# Side-chain substitutions in a minibinder for an alcohol dehydrogenase

The target was an alcohol dehydrogenase from Pseudomonadota.

Target sequence: MVMNVKGYAALAVKEDLVPHSFVRRDPREDDVVIDILYSGVCHSDIHNAYNDWGGAKYPMVPGHEIIGRVVHVGKSVTKFNVGDLAGVGCMVDSCQHCSACEQGLEQYCVEGNTLTYNDIDRHDGLPTFGGYSDKIVVTEKFCGEGS

Starting binder sequence: GSSSSFTLEDFLELMANLVNLLIKEAAKKGRKADTFHIKISRDVGEEFAKDHDPNDPEALKKFLEKRGYPVLRKENQ

Backbone model:
Amino acid sequence: MVMNVKGYAALAVKEDLVPHSFVRRDPREDDVVIDILYSGVCHSDIHNAYNDWGGAKYPMVPGHEIIGRVVHVGKSVTKFNVGDLAGVGCMVDSCQHCSACEQGLEQYCVEGNTLTYNDIDRHDGLPTFGGYSDKIVVTEKFCGEGS
Amino acid sequence: GSSSSFTLEDFLELMANLVNLLIKEAAKKGRKADTFHIKISRDVGEEFAKDHDPNDPEALKKFLEKRGYPVLRKENQ
């Protein structure tokens, strides 16, 4: 089963963001579901939407400066409770078992990290979509505690 | 929040309009622009919409800048 999400996407290079409905994975046992309360606009979102750095994937839902409220926790989640604030940055996943990941240095993940948008989810092969949307599903290890 | 008159969809539309404006501005400048972060909450978006046209991203940009959101950073990688 999948989660239905509403957001805004660039459907092709150099096009305006327009309303876009898409799906996210159902939360796994280590995931949280976050209702998004804040989304940042960073110059990198503009460069990605215009494909200035190459490798842009469309439809693209930008936004990697996310703060929201946790509305669901998977059975194995220990960092968060429903009602907590949580933040999501530019990475949402990694292999979680290499030396770098075990040291908390996921930017150096040997298998590569997964970006919050403009990337491919390592568990289901679907595109990643960012914070210009109503909710996001992320493993608790890649969520920052809000305070 | 229990604000039912300003929805998440309204907020996302404000965000998209602002991003669309910024993209066009960057295209005019050949995409050489200062780094920036614009942080917008639903509460700030709702405050803006009370007294401003929600479809006017130029006004939103100025509204945010006047309140100290966000700080545009100089160009350096």

All structures and binding outcomes described here were predicted by computer rather than measured.

## 1. Positions 22, 37 and 40

The variant changing binder leucine 22 to glycine, histidine 37 to methionine and isoleucine 40 to valine had lower predicted affinity than the starting design, which remained the template. Neither could be placed reliably on the target, so contacts offered no explanation. Glycine generally destabilizes helices and may have done so at position 22 in the first helix.

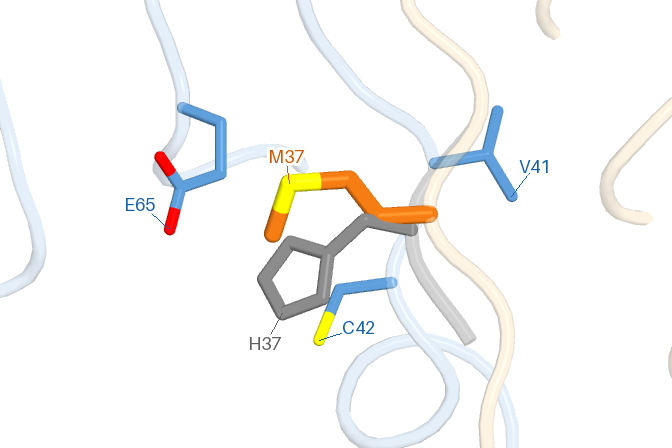
Histidine 37 to methionine is shown with target Val41, Cys42 and Glu65, with the old side chain gray, the new one orange and target residues blue. The close-ups each come from a single predicted structure, whose polar contacts are dashed; the text follows the consensus of the predictions, so the two can differ.

## 2. Positions 11, 26 and 31

Our calculations indicated that changing phenylalanine 11 to asparagine, alanine 26 to threonine and arginine 31 to tyrosine was roughly neutral toward complex formation. In the first helix, Asn11 grazed target Leu37 and Tyr38, and Thr26 rested against target Ile46. Tyr31, in a loop, found no lasting partner. The template was kept.

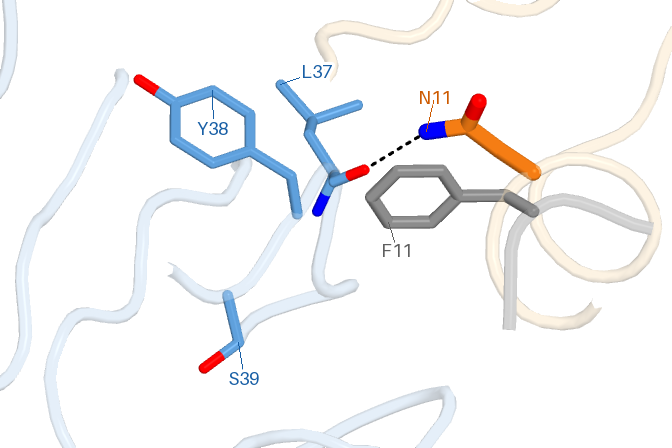
Phenylalanine 11 to asparagine is shown with target Leu37, Tyr38 and Ser39.

## 3. Positions 12, 20 and 35

Binding was modelled for leucine 12 to tryptophan, asparagine 20 to tryptophan and threonine 35 to tyrosine, which together hurt it. Adding aromatic bulk to the first helix and a loop left the binding mode unresolved, with no contacts to interpret. The substitutions were dropped.

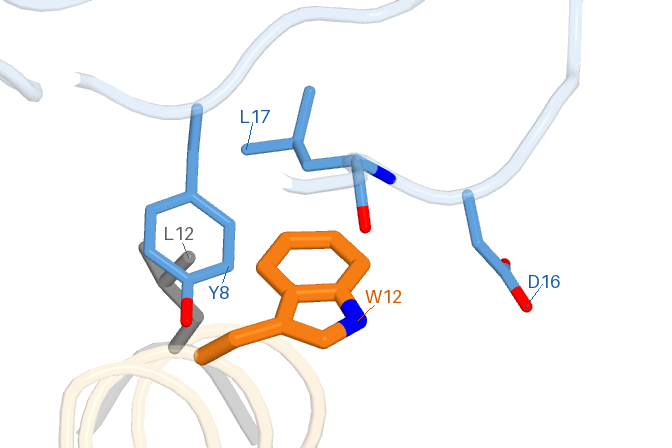
Leucine 12 to tryptophan is shown with target Tyr8, Asp16 and Leu17, with the old binder laid onto the new pose.

## 4. Positions 16, 20 and 36

Predicted affinity was lower for the variant changing alanine 16 to valine, asparagine 20 to lysine and phenylalanine 36 to glutamine. Again no dependable complex emerged, leaving the cause unknown and the template unchanged.

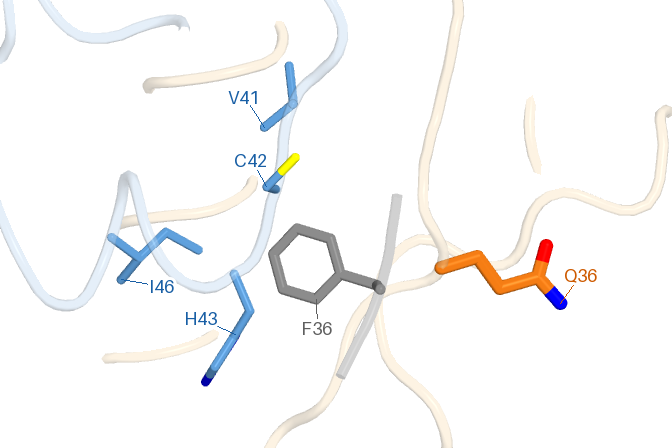
Phenylalanine 36 to glutamine is shown with target Val41, Cys42, His43 and Ile46.

## 5. Positions 23, 37 and 38

The calculations indicated that isoleucine 23 to methionine, histidine 37 to glutamate and isoleucine 38 to valine together favored complex formation. This variant adopted a defined pose and became the template.

Met23, in the first helix, lay against Ile46 and Tyr50 of a target helix, and its backbone hydrogen-bonded to Tyr50. A flexible, unbranched side chain plausibly suited this nonpolar surface. In the binder's strand, Val38 made a backbone hydrogen bond with the backbone of target Val41, as paired β-strands do. Glu37 sat against target Glu65 despite their like charges. No single substitution could be credited.

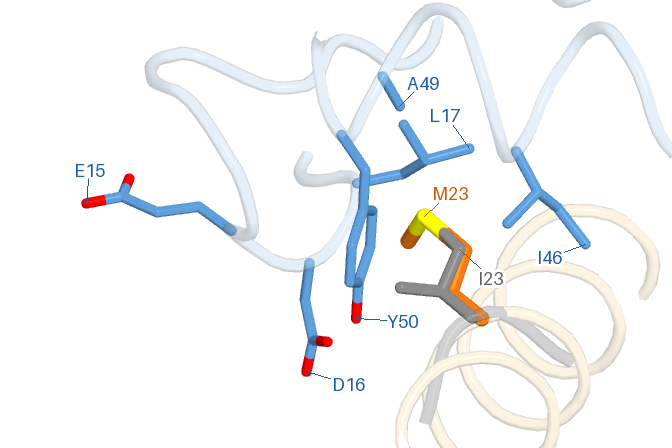
Isoleucine 23 to methionine is shown with target Asp16, Leu17, Ile46 and Tyr50.

## 6. Positions 16, 20, 27 and 37

Binding was evaluated for alanine 16 to phenylalanine, asparagine 20 to alanine, alanine 27 to glycine and glutamate 37 to serine, a set predicted to hurt it severely. The defined pose disappeared, and the template was retained.

In the template, Ala16 had touched target Tyr8, Ala27 target Tyr50 and Glu37 target Glu65. Asn20 had lain against target Asp16 and Leu17 and hydrogen-bonded to the Leu17 backbone, which an alanine side chain cannot do. That loss, crowding by Phe16 or loosening of the helix by Gly27 could each have outweighed any relief of charge repulsion.

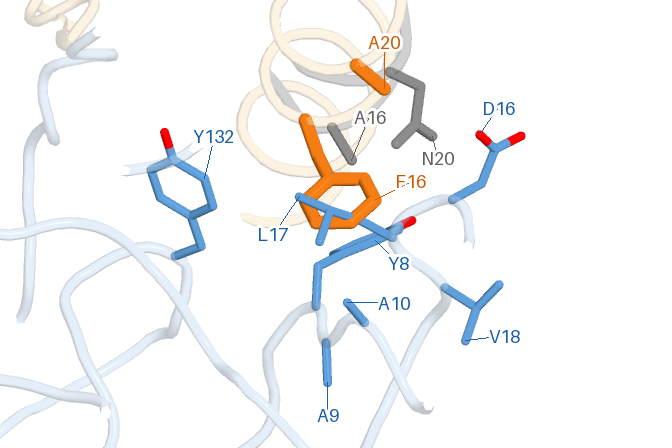
Alanine 16 to phenylalanine and asparagine 20 to alanine are shown with target Tyr8, Asp16 and Leu17, with the variant laid onto the earlier design's pose.

## 7. Position 19

The variant changing valine 19 to phenylalanine had higher predicted affinity and became the template.

From the first helix, Val19 had contacted target Leu17, Val41 and Tyr132. The phenyl ring kept these partners and also reached target Asp45, Ile46, Ala49 and Pro62, suggesting that it filled a largely hydrophobic pocket too roomy for valine. Nearby, binder Met15, Leu22 and Met23 gained contact with target Tyr132, Val41 and Lys14, respectively, while Ala27 eased away from target Tyr50. Here the gain could be assigned to one substitution.

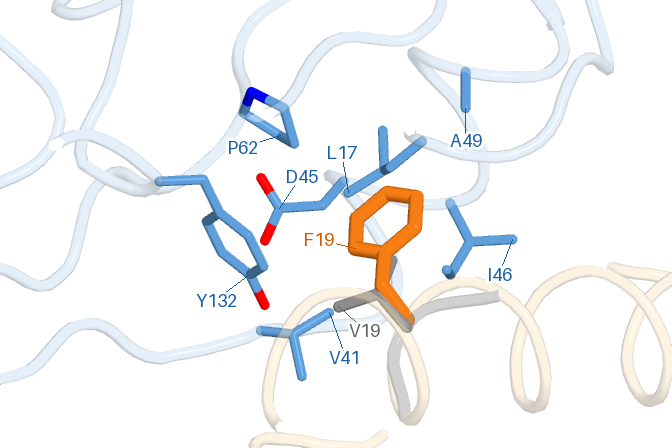
Valine 19 to phenylalanine is shown with target Leu17, Val41, Asp45, Ile46, Ala49, Pro62 and Tyr132.

## 8. Position 35

Our calculations indicated that threonine 35 to valine was neutral toward complex formation. These similarly shaped loop residues both rested on target His43, so the threonine hydroxyl appeared to contribute little. Binder Phe36 lost its packing against target Val41, and the template was kept.

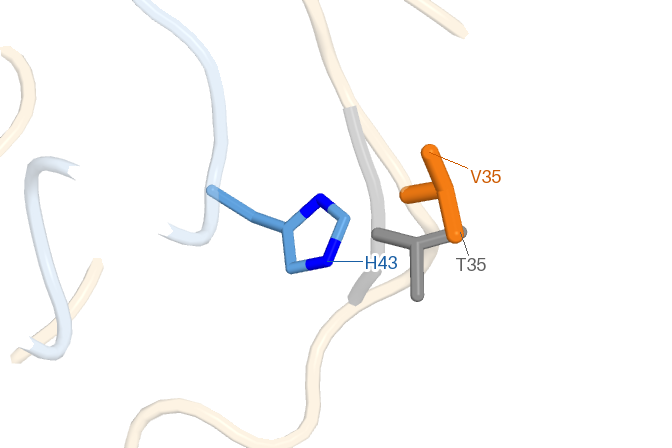
Threonine 35 to valine is shown with target His43.

## 9. Positions 13 and 27

Modelled binding was helped by glutamate 13 to arginine together with alanine 27 to glutamate, and both were carried forward.

Arg13 lay against target Tyr8, as the glutamate had; arginine's flat, cationic end generally suits an aromatic ring. Farther along the helix, Glu27 packed against target Tyr50, which alanine had only brushed. Binder Phe11 and Met15 gained contact with target Ser39, and Met23 traded target Lys14 for Asp16. Either substitution, or both, could have supplied the benefit.

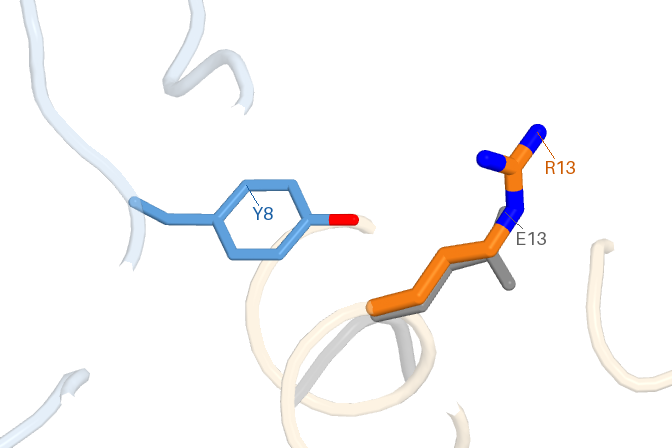
Glutamate 13 to arginine is shown with target Tyr8.

## 10. Positions 13, 31, 35 and 37

Predicted affinity was far lower for the variant changing arginine 13 to methionine, arginine 31 to leucine, threonine 35 to valine and glutamate 37 to aspartate. It was discarded.

Arg31 had lain on target Tyr50 and formed a salt bridge with target Asp52, whereas the shorter, uncharged leucine engaged neither. Met13 only skimmed target Tyr8, Val35 left target His43, and Asp37 gave up target Cys42 and Glu65 for a glancing contact with Val41. Since valine 35 alone had been neutral in the previous template, the other substitutions were likelier causes.

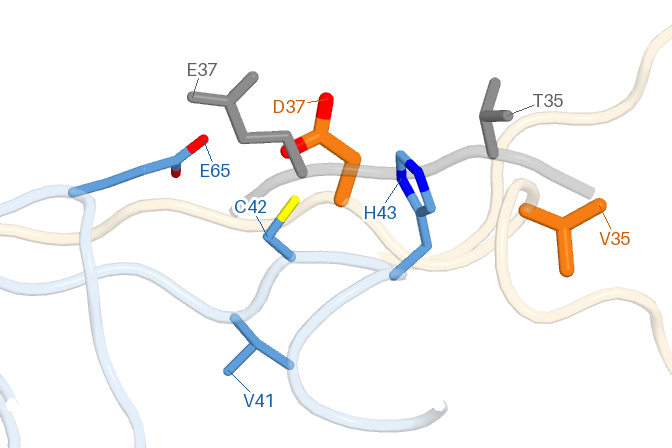
Glutamate 37 to aspartate and threonine 35 to valine are shown with target Val41, Cys42, His43 and Glu65.

## 11. Positions 15, 24, 34 and 39

The calculations indicated that methionine 15 to isoleucine, lysine 24 to arginine, aspartate 34 to tyrosine and lysine 39 to leucine jointly favored complex formation. This variant became the template.

Arg24 preserved the lysine's salt bridge with target Asp16 and added a hydrogen bond to the backbone of target Lys14, consistent with arginine's extra donor groups. In the strand, Lys39 had contacted target Gly40 and Glu65, while Leu39 covered Tyr38, Ser39 and Glu65, perhaps a better nonpolar fit. Ile15 retained target Ser39 and Tyr132 but not Gly40, and Tyr34, like the aspartate, made only marginal contact.

Elsewhere, binder Glu27 gained a hydrogen bond to target Tyr50, and Glu9 exchanged a salt bridge with target Lys6 for a hydrogen bond to Tyr8. The individual contributions could not be separated.

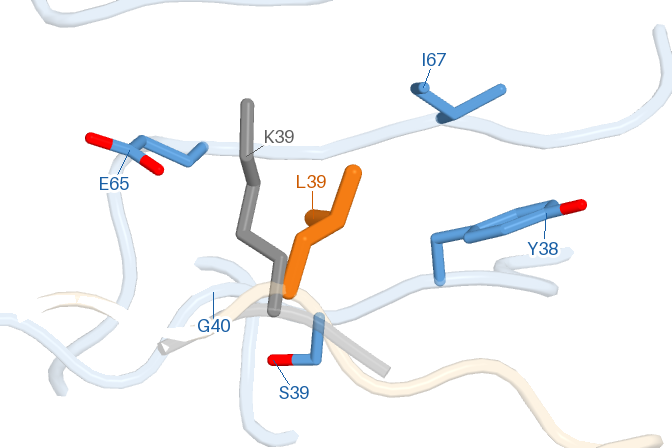
Lysine 39 to leucine is shown with target Tyr38, Ser39, Gly40 and Glu65.

## 12. Position 35

Binding was evaluated for threonine 35 to valine in the new template, and was predicted to be neither helped nor hurt. Both residues again lay against target His43, supporting the inference that shape mattered more than the hydroxyl. Threonine was retained.

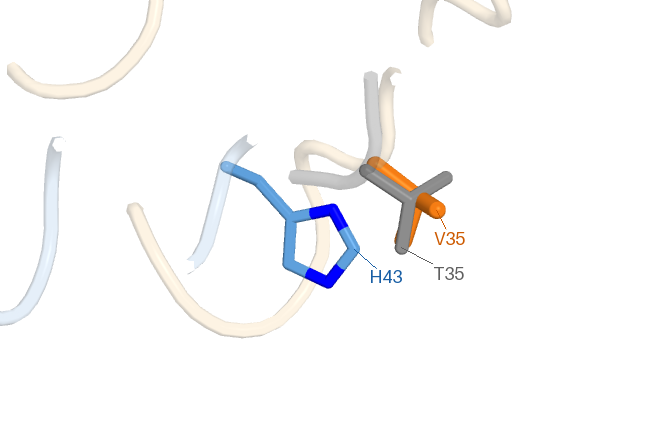
Threonine 35 to valine is shown beside target His43.

## 13. Positions 26 and 42

The variant changing alanine 26 to methionine and arginine 42 to lysine had similar predicted affinity and was not adopted. Met26 touched target Ile46 just as alanine had, gaining no partner from its length. Lys42, in the second helix, lost the arginine's packing against target Leu37 but kept the hydrogen bond between their backbones, which needs no particular side chain.

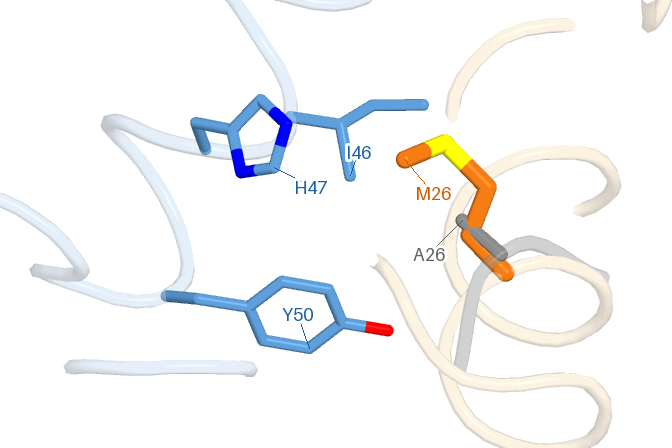
Alanine 26 to methionine is shown with target Ile46, His47 and Tyr50.

## 14. Positions 12, 23, 27 and 31

Our calculations indicated that leucine 12 to tryptophan, methionine 23 to tryptophan, glutamate 27 to methionine and arginine 31 to isoleucine strongly disfavored complex formation. The template stood.

Trp12 spread beyond the leucine's partners, target Tyr8 and Ser133, to residues including Ile36 and Tyr132, and hydrogen-bonded to Asp134. Trp23 stayed on target Ile46 and Tyr50 but lost Asp16. Met27 and Ile31, however, made no stable contact, forfeiting the hydrogen bond to target Tyr50 and the salt bridge with Asp52. These polar losses may have outweighed the added surface, although the tryptophans could also have displaced the helix.

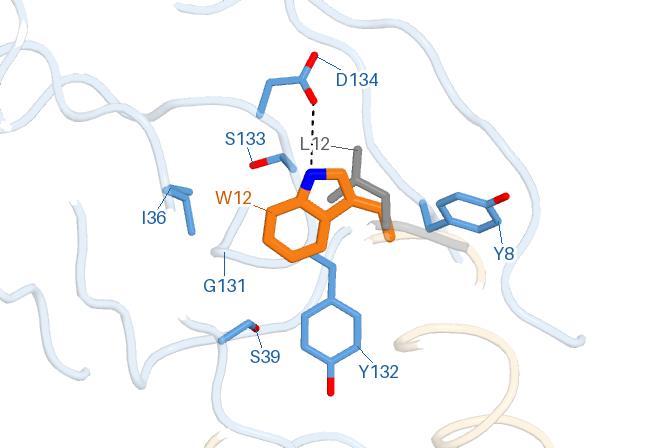
Leucine 12 to tryptophan is shown with target Tyr8, Ile36, Tyr132, Ser133 and Asp134.

## 15. Positions 20, 22, 31 and 42

Modelled binding was badly hurt by asparagine 20 to phenylalanine, leucine 22 to tyrosine, arginine 31 to histidine and arginine 42 to tryptophan, so none was kept.

Phe20 lost the asparagine's packing and hydrogen bond with target Leu17. His31 still lay on target Tyr50 but offered Asp52 a hydrogen bond in place of a salt bridge, and binder Arg24 lost its salt bridge with target Asp16. Tyr22, like leucine, scarcely reached target Val41 and Ile46. Trp42 added a hydrogen bond to the backbone of target Ile36, apparently too little to offset the weakened polar network.

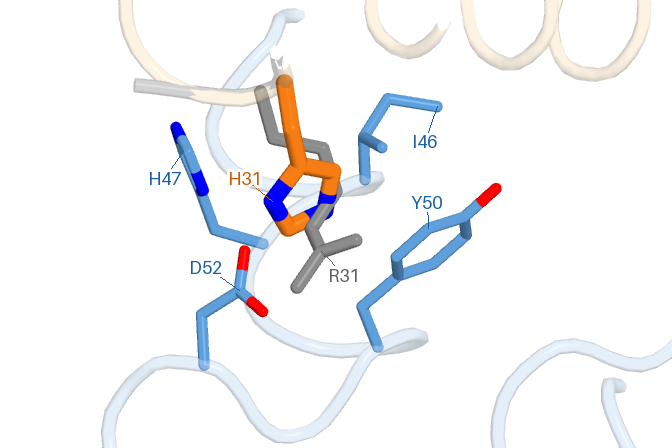
Arginine 31 to histidine is shown with target Ile46, His47, Tyr50 and Asp52.

## 16. Positions 22, 36 and 41

Predicted affinity fell sharply for the variant changing leucine 22 to tyrosine, phenylalanine 36 to methionine and serine 41 to leucine, and the template was retained.

Tyr22 remained marginal, and Leu41 touched target Tyr38 as serine had. Loop residue Phe36 had packed against target Val41; Met36 extended to Cys42, His43 and Ile46 as well, but kept only part of the backbone hydrogen bonding to His43. Binder Glu9, Met23 and Ala26 lost interactions with target Tyr8, Asp16 and Ile46, respectively, while other packing appeared. These mixed changes did not readily explain so large a decline.

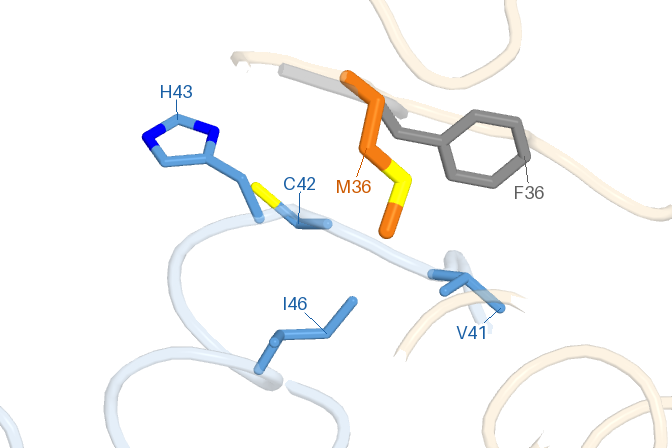
Phenylalanine 36 to methionine is shown with target Val41, Cys42, His43 and Ile46.

## 17. Position 33

The calculations indicated that alanine 33 to glutamate was neutral toward complex formation. Neither loop residue made persistent contact with the target, which probably explained the tolerance of a new charge. Alanine was kept.

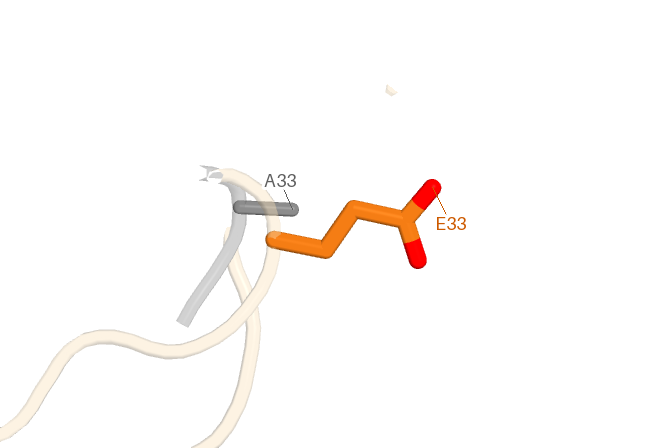
Alanine 33 to glutamate is shown, with no target residue close enough to be drawn.

## 18. Position 32

Binding was evaluated for lysine 32 to aspartate, which neither helped nor hurt it in the model. Both side chains merely brushed target His47, suggesting that this loop position was too peripheral for charge reversal to matter. The template was unchanged.

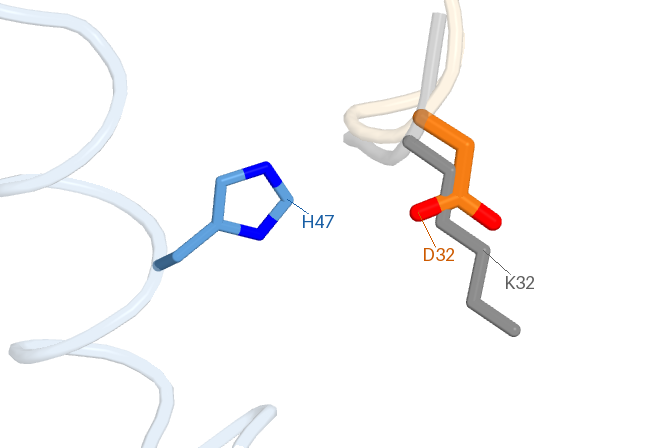
Lysine 32 to aspartate is shown with target His47.

## The resulting design and the preferences of the target

The best design was variant 11, which also carried the substitutions of variants 5, 7 and 9. Its interface was modelled with confidence, and its predicted binding was far better than that of the starting design.

Final binder sequence: GSSSSFTLEDFLRLIANLFNLLMREAEKKGRKAYTFEVLISRDVGEEFAKDHDPNDPEALKKFLEKRGYPVLRKENQ

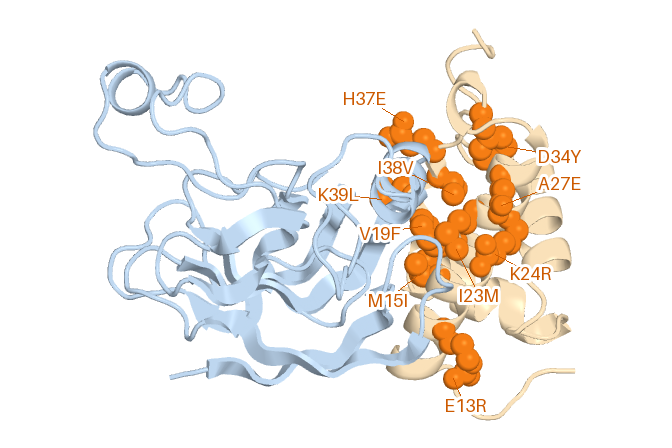
The final complex is shown with the target pale blue, the binder pale orange and the side chains that differ from the start as orange spheres.

The predictions favored a hydrophobic center on the binder's first helix. The clearest evidence was for phenylalanine over valine at position 19, among target Leu17, Val41, Ile46, Ala49 and Tyr132. Beside it, the favored design placed flexible Met23 against target Ile46 and Tyr50, aliphatic Leu12 and Ile15 near target Tyr8 and Tyr132, and small Ala16 against target Tyr8 and Leu17.

Around this center, the predictions favored matched polar side chains, although these were only changed in groups. Asn20 and Arg24 donated hydrogen bonds to the backbone of the target's Lys14–Leu17 loop, and Arg24 and Arg31 paired with target Asp16 and Asp52. Glu9 and Glu27 hydrogen-bonded to target Tyr8 and Tyr50, with Arg13 also lying against Tyr8.

The favored interface also joined backbone to backbone, with binder residues 36, 38, 40 and 42 bonded to target His43, Val41, Ser39 and Leu37, respectively, and nonpolar Leu39 against target Tyr38. Binder Glu37 remained near target Glu65, but this like-charge pairing was never shown to be beneficial.

The predictions argued against combinations that stripped the polar side chains from positions 20, 27 or 31 once the pose had formed, and against adding bulk merely to enlarge the contact area. The single substitutions at loop positions 32, 33 and 35 made little predicted difference.